Reshaping a minibinder against a PRC-barrel protein

Our starting design is a 73-residue minibinder that lays a short strand and its helices against a PRC-barrel domain containing protein from Methanosarcina sp.

Target: MSKEFARNLFNKQVMATDGTEIGTLSNIVVEIKGGSIIDMLVAPNPNFDTSKYRKANNFILIPFDSVSAIKDYIIIDKMKARA

Starting design: EYITLFDFLDEKAFEAKQKKGLSEEEEEDLYEKAAKIIWKQVEKRPDKKNKGNPKTFFKEVIKEMKKIIKELQ

Predicted starting complex, target first:
């Protein structure tokens, strides 16, 4: 059993409210002093246009405020998620 | 100041391992259980009724990690 297995608990698919498949959640950015969740680091699907999103390495940054629901999928509002 | 969630977990699990003398298996168990607790808190964040003090989030995680360490010993 490795730390990679524990991280798989966070590997949820990310979709927009309009049905667009965006990618897979990889990590979460947290503000240390306040403990606020700021951004999601999302590994975008190969066919997803990332040109309008903030980026870090191979990930796009989606503000956590754009999340509308977390069920089987993480559902986001694209207008809130874009840079 | 910002950190990714998994860097935070790596730091706290390593600190616990060094401080309490945990084996690699015990550290991995702590990490897995802590990740499950954190995910449950993340799932609650979109719900407006669960908007609490952000400092409480990290305090609860650390508290639960301490409980897990106690059970390993």
């Amino acid at each position: 059993m490795s730390k990679e297995f524990a991280r798989n608990l966070f590997n949820k698919q990310v979709m927009a409210t309009d049905g667009t498949e965006i990618g897979t959640l990889s990590n979460i950015v947290v503000e240390i002093k306040g403990g606020s969740i700021i951004d999601m680091l999302v590994a975008p699907n190969p066919n997803f246009d990332t040109s309008k999103y903030r980026k870090a390495n191979n990930f796009i940054l989606i503000p956590f405020d754009s999340v509308s629901a977390i069920k089987d999928y993480i559902i986001i509002d694209k207008m809130k998620a874009r840079a | 100041e910002y950190i990714t969630l998994f860097d935070f977990l790596d730091e706290k699990a390593f600190e616990a391992k060094q401080k309490k003398g945990l084996s690699e298996e015990e550290e991995e168990d702590l990490y897995e259980k802590a990740a499950k607790i954190i995910w449950k808190q993340v799932e609650k964040r979109p719900d407006k009724k669960n908007k609490g003090n952000p400092k409480t989030f990290f305090k609860e995680v650390i508290k639960e990690m301490k409980k897990i360490i106690k059970e390993l010993q």

All structures and outcomes here are computed predictions, not measurements.

Binder residues E1, I3 and L5 pair backbone to backbone with target I32, V30 and I28. The binder's second helix runs past target A6 and F10 toward F64 and I70, while its third helix meets target V30 and G35. Each step makes swaps in the best binder so far, the incumbent.

We begin with Y to H at position 2, a strand residue resting on target V29, E31 and I38. Does this weaken or strengthen the predicted association?

Result: Weakens it. Histidine keeps those neighbours, but the second helix loses contacts with target I28, I37 and I70. The larger ring may seat the binder better.

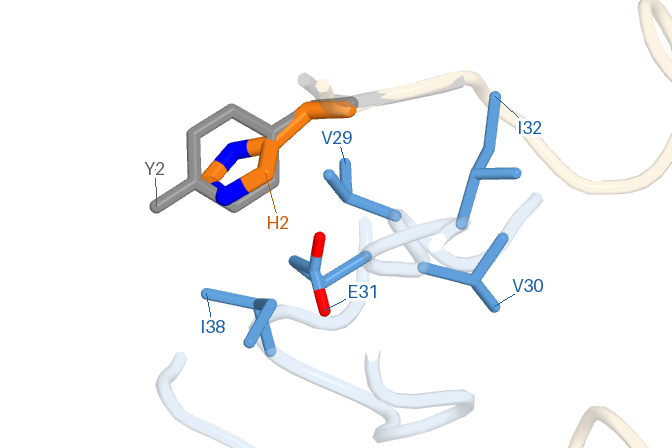
Y to H at position 2 beside target V29, E31 and I38, with the old side chain gray, the new one orange and target residues blue. Here and below, any dashes link polar atoms that lie close in one sampled model; the text counts only contacts that most of the models share.

Now take I to M at position 38 and F to N at positions 57 and 58. I38 meets target F10, F57 grazes target G35, and F58 covers target V30, I32 and G35. Is binding predicted to improve?

Result: No, it is far worse. No reliable pose emerges. Replacing both rings with polar amides plausibly removes hydrophobic support, though the swaps cannot be judged separately.

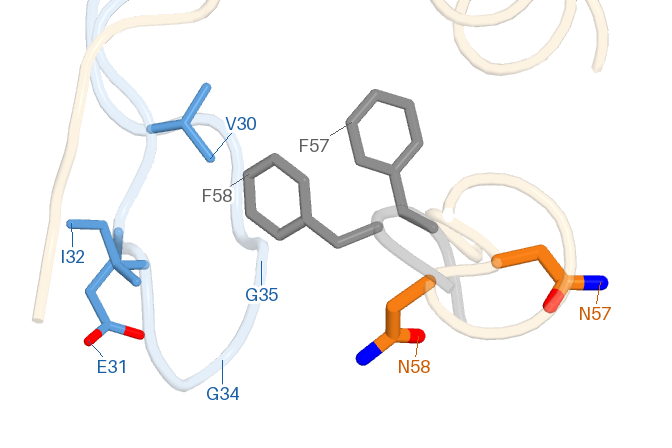
F to N at positions 57 and 58, overlaid on the earlier pose near target V30, I32 and G35.

In the second helix, Y31 lies against target K3 and A6. Does Y to W at position 31 help or hurt predicted binding?

Result: Hurts. Tryptophan keeps both partners, but contacts with target I37, F64 and I70 drop away farther along. Its bulk may tilt the helix.

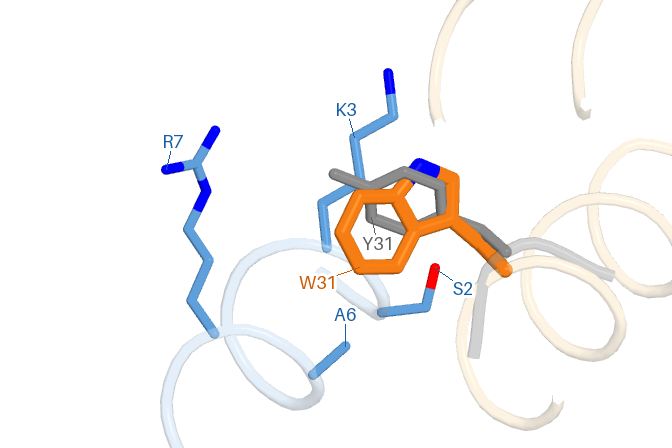
Y to W at position 31, with target K3, A6 and R7.

Next door, E32 only brushes target F5 and A6. Is the prediction a gain, a loss or no change for E to F at position 32?

Result: No real change. The ring settles onto both residues, while binder P54 leaves target G34 and G35. These effects may cancel, and the incumbent stays.

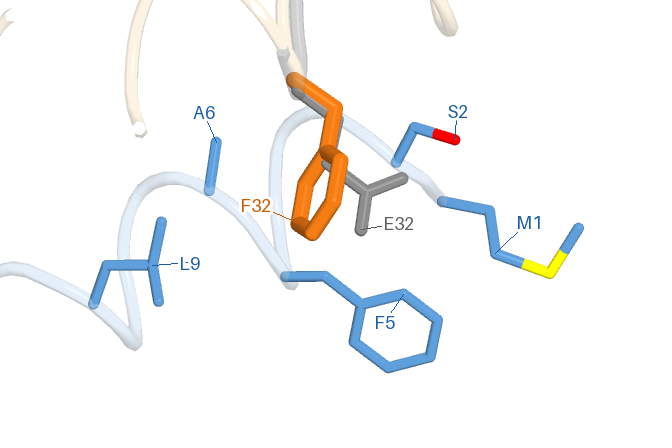
E to F at position 32, with target F5 and A6.

Return to F58, over target V30, I32 and G35. Does F to L at position 58 weaken or strengthen the modelled association?

Result: Strengthens it, giving a new incumbent. Leucine gives up target I32 but gains a backbone hydrogen bond with target G35, and binder F57 now rests on target V30 and I37. A smaller hydrophobic residue probably lets the third helix settle closer.

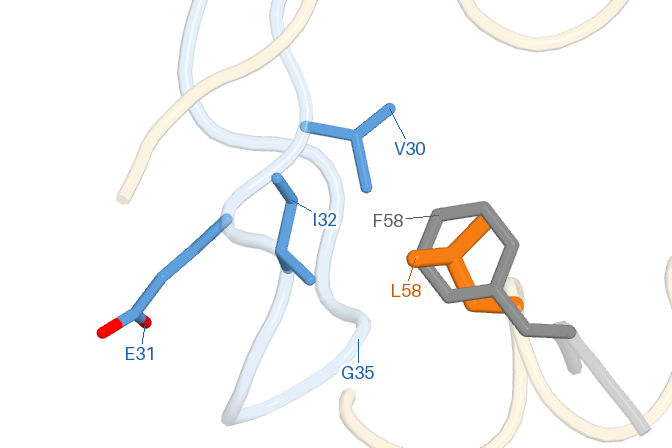
F to L at position 58, with target V30, I32 and G35.

Consider Y to I at position 2, Y to Q at 31, K to A at 36 and F to Y at 57. On the target, Y2 touches V29, E31 and I38; Y31 touches K3, A6 and R7; K36 touches L9; and F57 touches V30 and I37. Should we expect better binding?

Result: No, predicted binding is far worse. I2 loses target V29, Y57 loses target V30, and Q31 and A36 scarcely reach the surface. Thinner packing in several places is the likely cause.

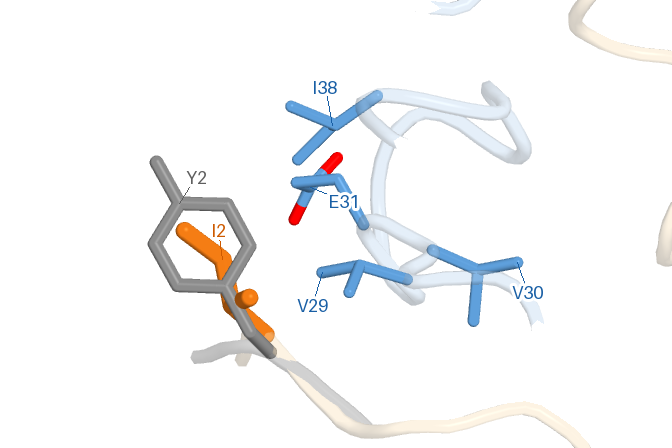
Y to I at position 2, with target V29, E31 and I38.

In the incumbent, E32 hydrogen-bonds to target S2. Does E to K at position 32 help or hurt computed binding?

Result: Hurts badly. Lysine turns to target L9, and nearby binder residues lose their hold on target S2, K3 and A6. Since phenylalanine is tolerated here, the trouble may be positive charge near a helix bearing target K3 and R7.

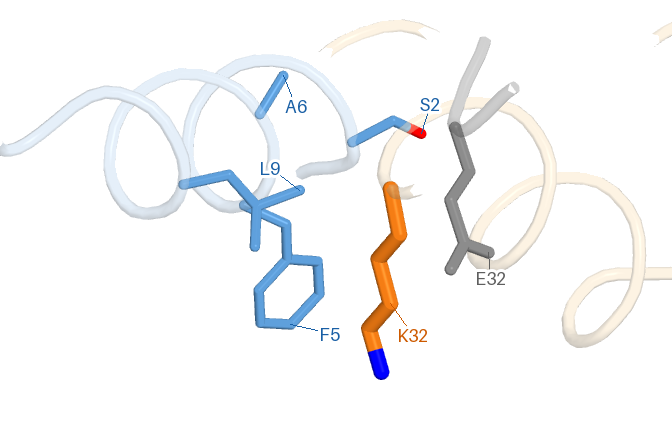
E to K at position 32, with target S2 and L9.

Late in the second helix, P46 sits on target F64, V67 and I70. Predicted gain, loss or no change from P to V at position 46?

Result: Essentially no change. Valine adds target A69, but binder D10 loses its salt bridge with target R7, perhaps an even trade. The incumbent stays.

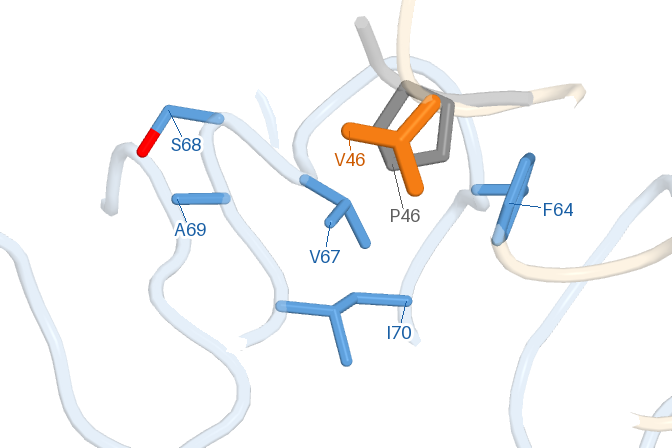
P to V at position 46, with target F64, V67, A69 and I70.

Try T to M at position 4, V to L at 42 and F to Y at 57. T4 hydrogen-bonds to target N27, V42 meets target I28 and F64, and F57 meets target V30 and I37. Is the predicted association weaker or stronger?

Result: Weaker. M4 reaches target V29 and L41 but forfeits the hydrogen bond, L42 makes only glancing contact, and Y57 again loses target V30. Together, the larger side chains seem to fit less well.

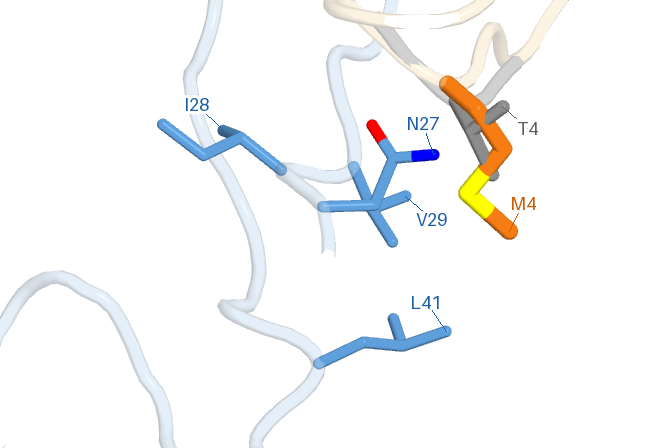
T to M at position 4, with target N27, V29 and L41.

On the strand, I3 pairs with target V30 and leans on target I32. Does I to L at position 3 help or hurt predicted binding?

Result: Hurts. Leucine keeps both interactions, so the contacts do not explain it. Isoleucine's greater preference for strands may matter.

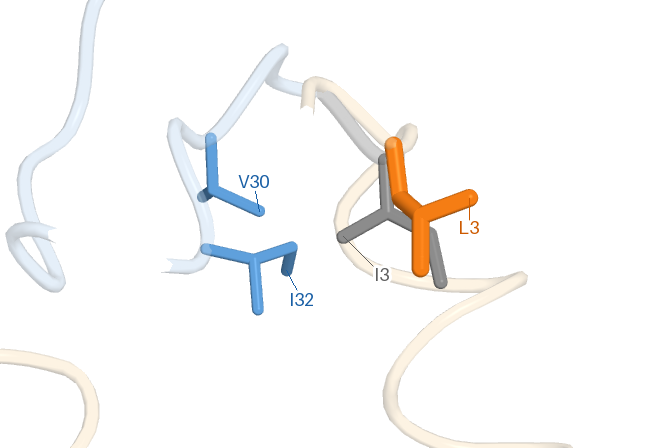
I to L at position 3, with target V30 and I32.

Now combine E to D at position 1, D to I at 29, P to V at 46 and T to N at 56. E1 pairs with target I32, P46 rests on target F64, V67 and I70, and the others make no lasting contact. Gain, loss or no change in the prediction?

Result: Gain, and all four swaps carry forward. D1 keeps its pairing, I29 stays off the interface, and V46 adds target A69. N56 hydrogen-bonds to the backbone of target G34 and touches G35 beside it. With V46 neutral alone, this loop contact is a plausible but unisolated cause.

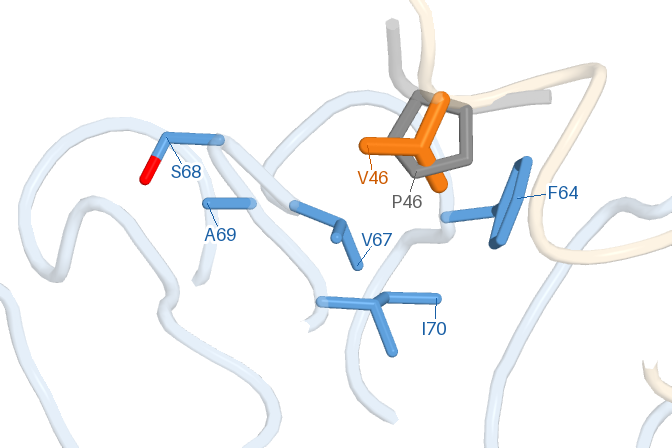
P to V at position 46, among target F64, V67, A69 and I70.

Take F to L at position 6, E to D at 28, I to D at 38 and F to H at 57. On the target, F6 touches R7, F10 and N27; E28 touches S2; binder I38 touches F10; and F57 touches V30, G35 and I37. Does modelled binding go up?

Result: No, it falls sharply, leaving no dependable pose. Placing aspartate against target F10 looks costly, but any of these swaps could contribute.

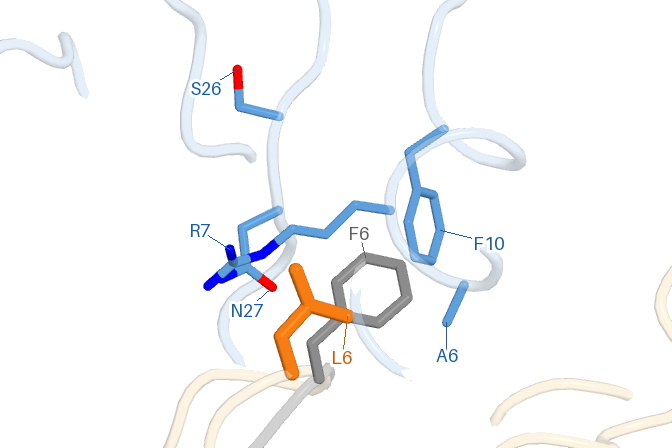
F to L at position 6, with target R7, F10 and N27.

Next come F to V at position 6, A to V at 13 and I to V at 37. Only F6, in the first helix, steadily touches the target, at R7, F10 and N27. Does this set help or hurt predicted binding?

Result: Helps, and it becomes the incumbent. V6 releases target R7 but keeps the others, while V13 and V37 stay off the interface. Binder L5 gains target V30, and binder V42 gains target I37. The helices may have repacked, with no single swap earning the credit.

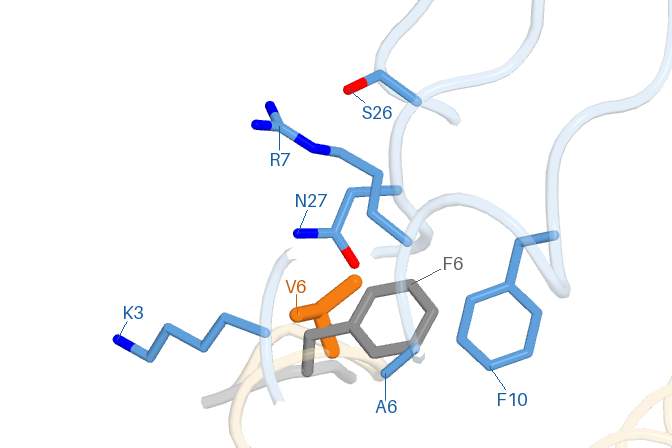
F to V at position 6, with target R7, F10 and N27.

Consider I to L at position 3, V to N at 6 and L to M at 58. I3 and L58 both contact target V30 and I32, and V6 contacts target F10 and N27. Does the computed association weaken or strengthen?

Result: It weakens. N6 trades target F10 for a hydrogen bond to the backbone of target S26, and M58 trades target I32 for G35. L3 keeps its contacts, but is unfavorable alone and may account for the decline.

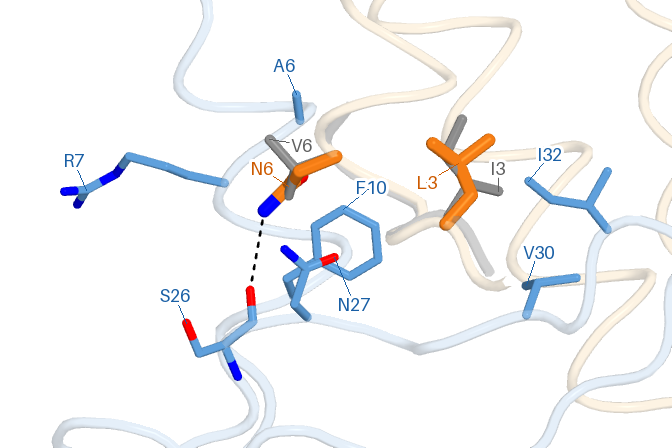
V to N at position 6 and I to L at position 3, with target F10, S26, V30 and I32.

Binder D10, in the first helix, now hydrogen-bonds to target S2. Does D to E at position 10 improve predicted binding?

Result: No, it stays about the same. The longer acid bonds to the backbone of target K3 instead, apparently an even exchange. The swap is not kept.

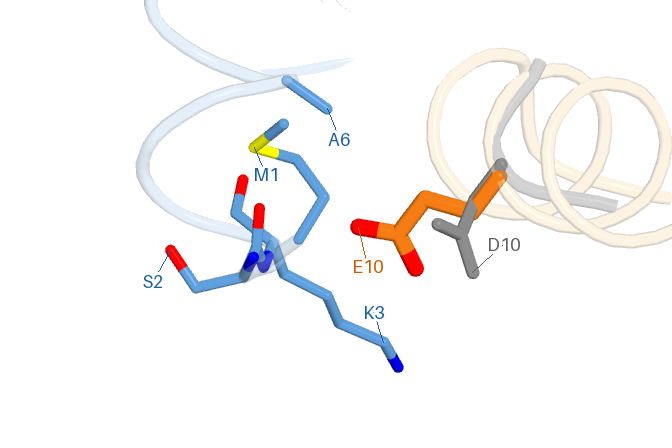
D to E at position 10, with target S2 and K3.

Take Y to E at position 2, W to F at 39, V to L at 46 and L to F at 58. W39 hydrogen-bonds to the backbone of target L9 amid target F10, K12, L25, I70 and I74. Y2 covers target V29, E31 and I38; V46 covers target F64, V67 and I70; and L58 covers target V30 and I32. Does this help or hurt modelled binding?

Result: Hurts. F39 retains only target K12 and L25, E2 loses target E31, and binder N56 leaves the target loop, although L46 adds target A69 and F58 adds target G35. Losing tryptophan's broad ring and hydrogen bond probably contributes.

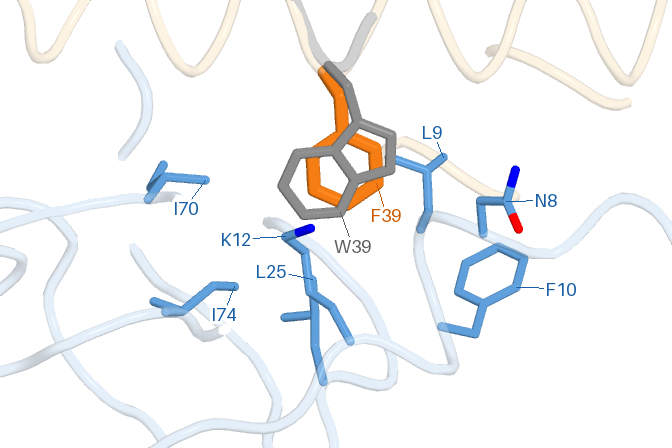
W to F at position 39, with target L9, F10, K12, L25 and I70.

The best design is therefore the incumbent from the step that introduces V6, predicted to be far better than the start. It carries D1, V6, V13, I29, V37, V46, N56 and L58.

Final design: DYITLVDFLDEKVFEAKQKKGLSEEEEEILYEKAAKVIWKQVEKRVDKKNKGNPKNFLKEVIKEMKKIIKELQ

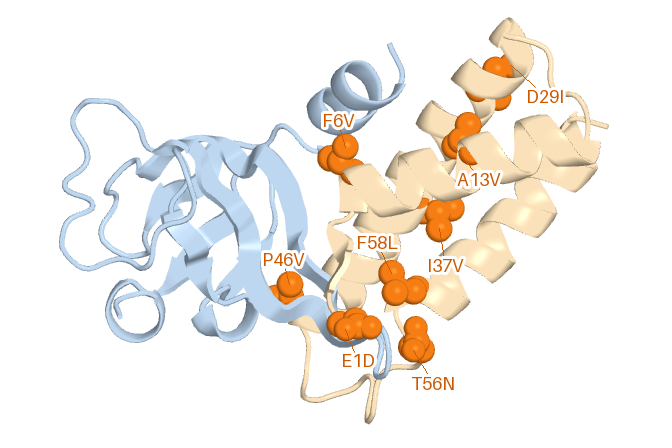
The final complex, with the target pale blue, the binder pale orange and side chains changed from the start as orange spheres.

So what does this target want? The predictions favor backbone pairing along target I28 to I32, with binder tyrosine at 2, isoleucine at 3 and threonine at 4. They favor hydrophobic cover for target F10 from binder positions 5, 6, 38 and 39, with tryptophan at 39, and compact residues at 42 and 46 against target F64. Near the target loop at G34, they favor binder N56, F57 and especially L58, the only improvement isolated by a single swap.

They disfavor histidine at 2, leucine at 3, tryptophan at 31 and, most strongly among single swaps, lysine at 32. Polar replacements at 6, 38, 57 and 58 also look unfavorable, though that evidence comes only from combined swaps.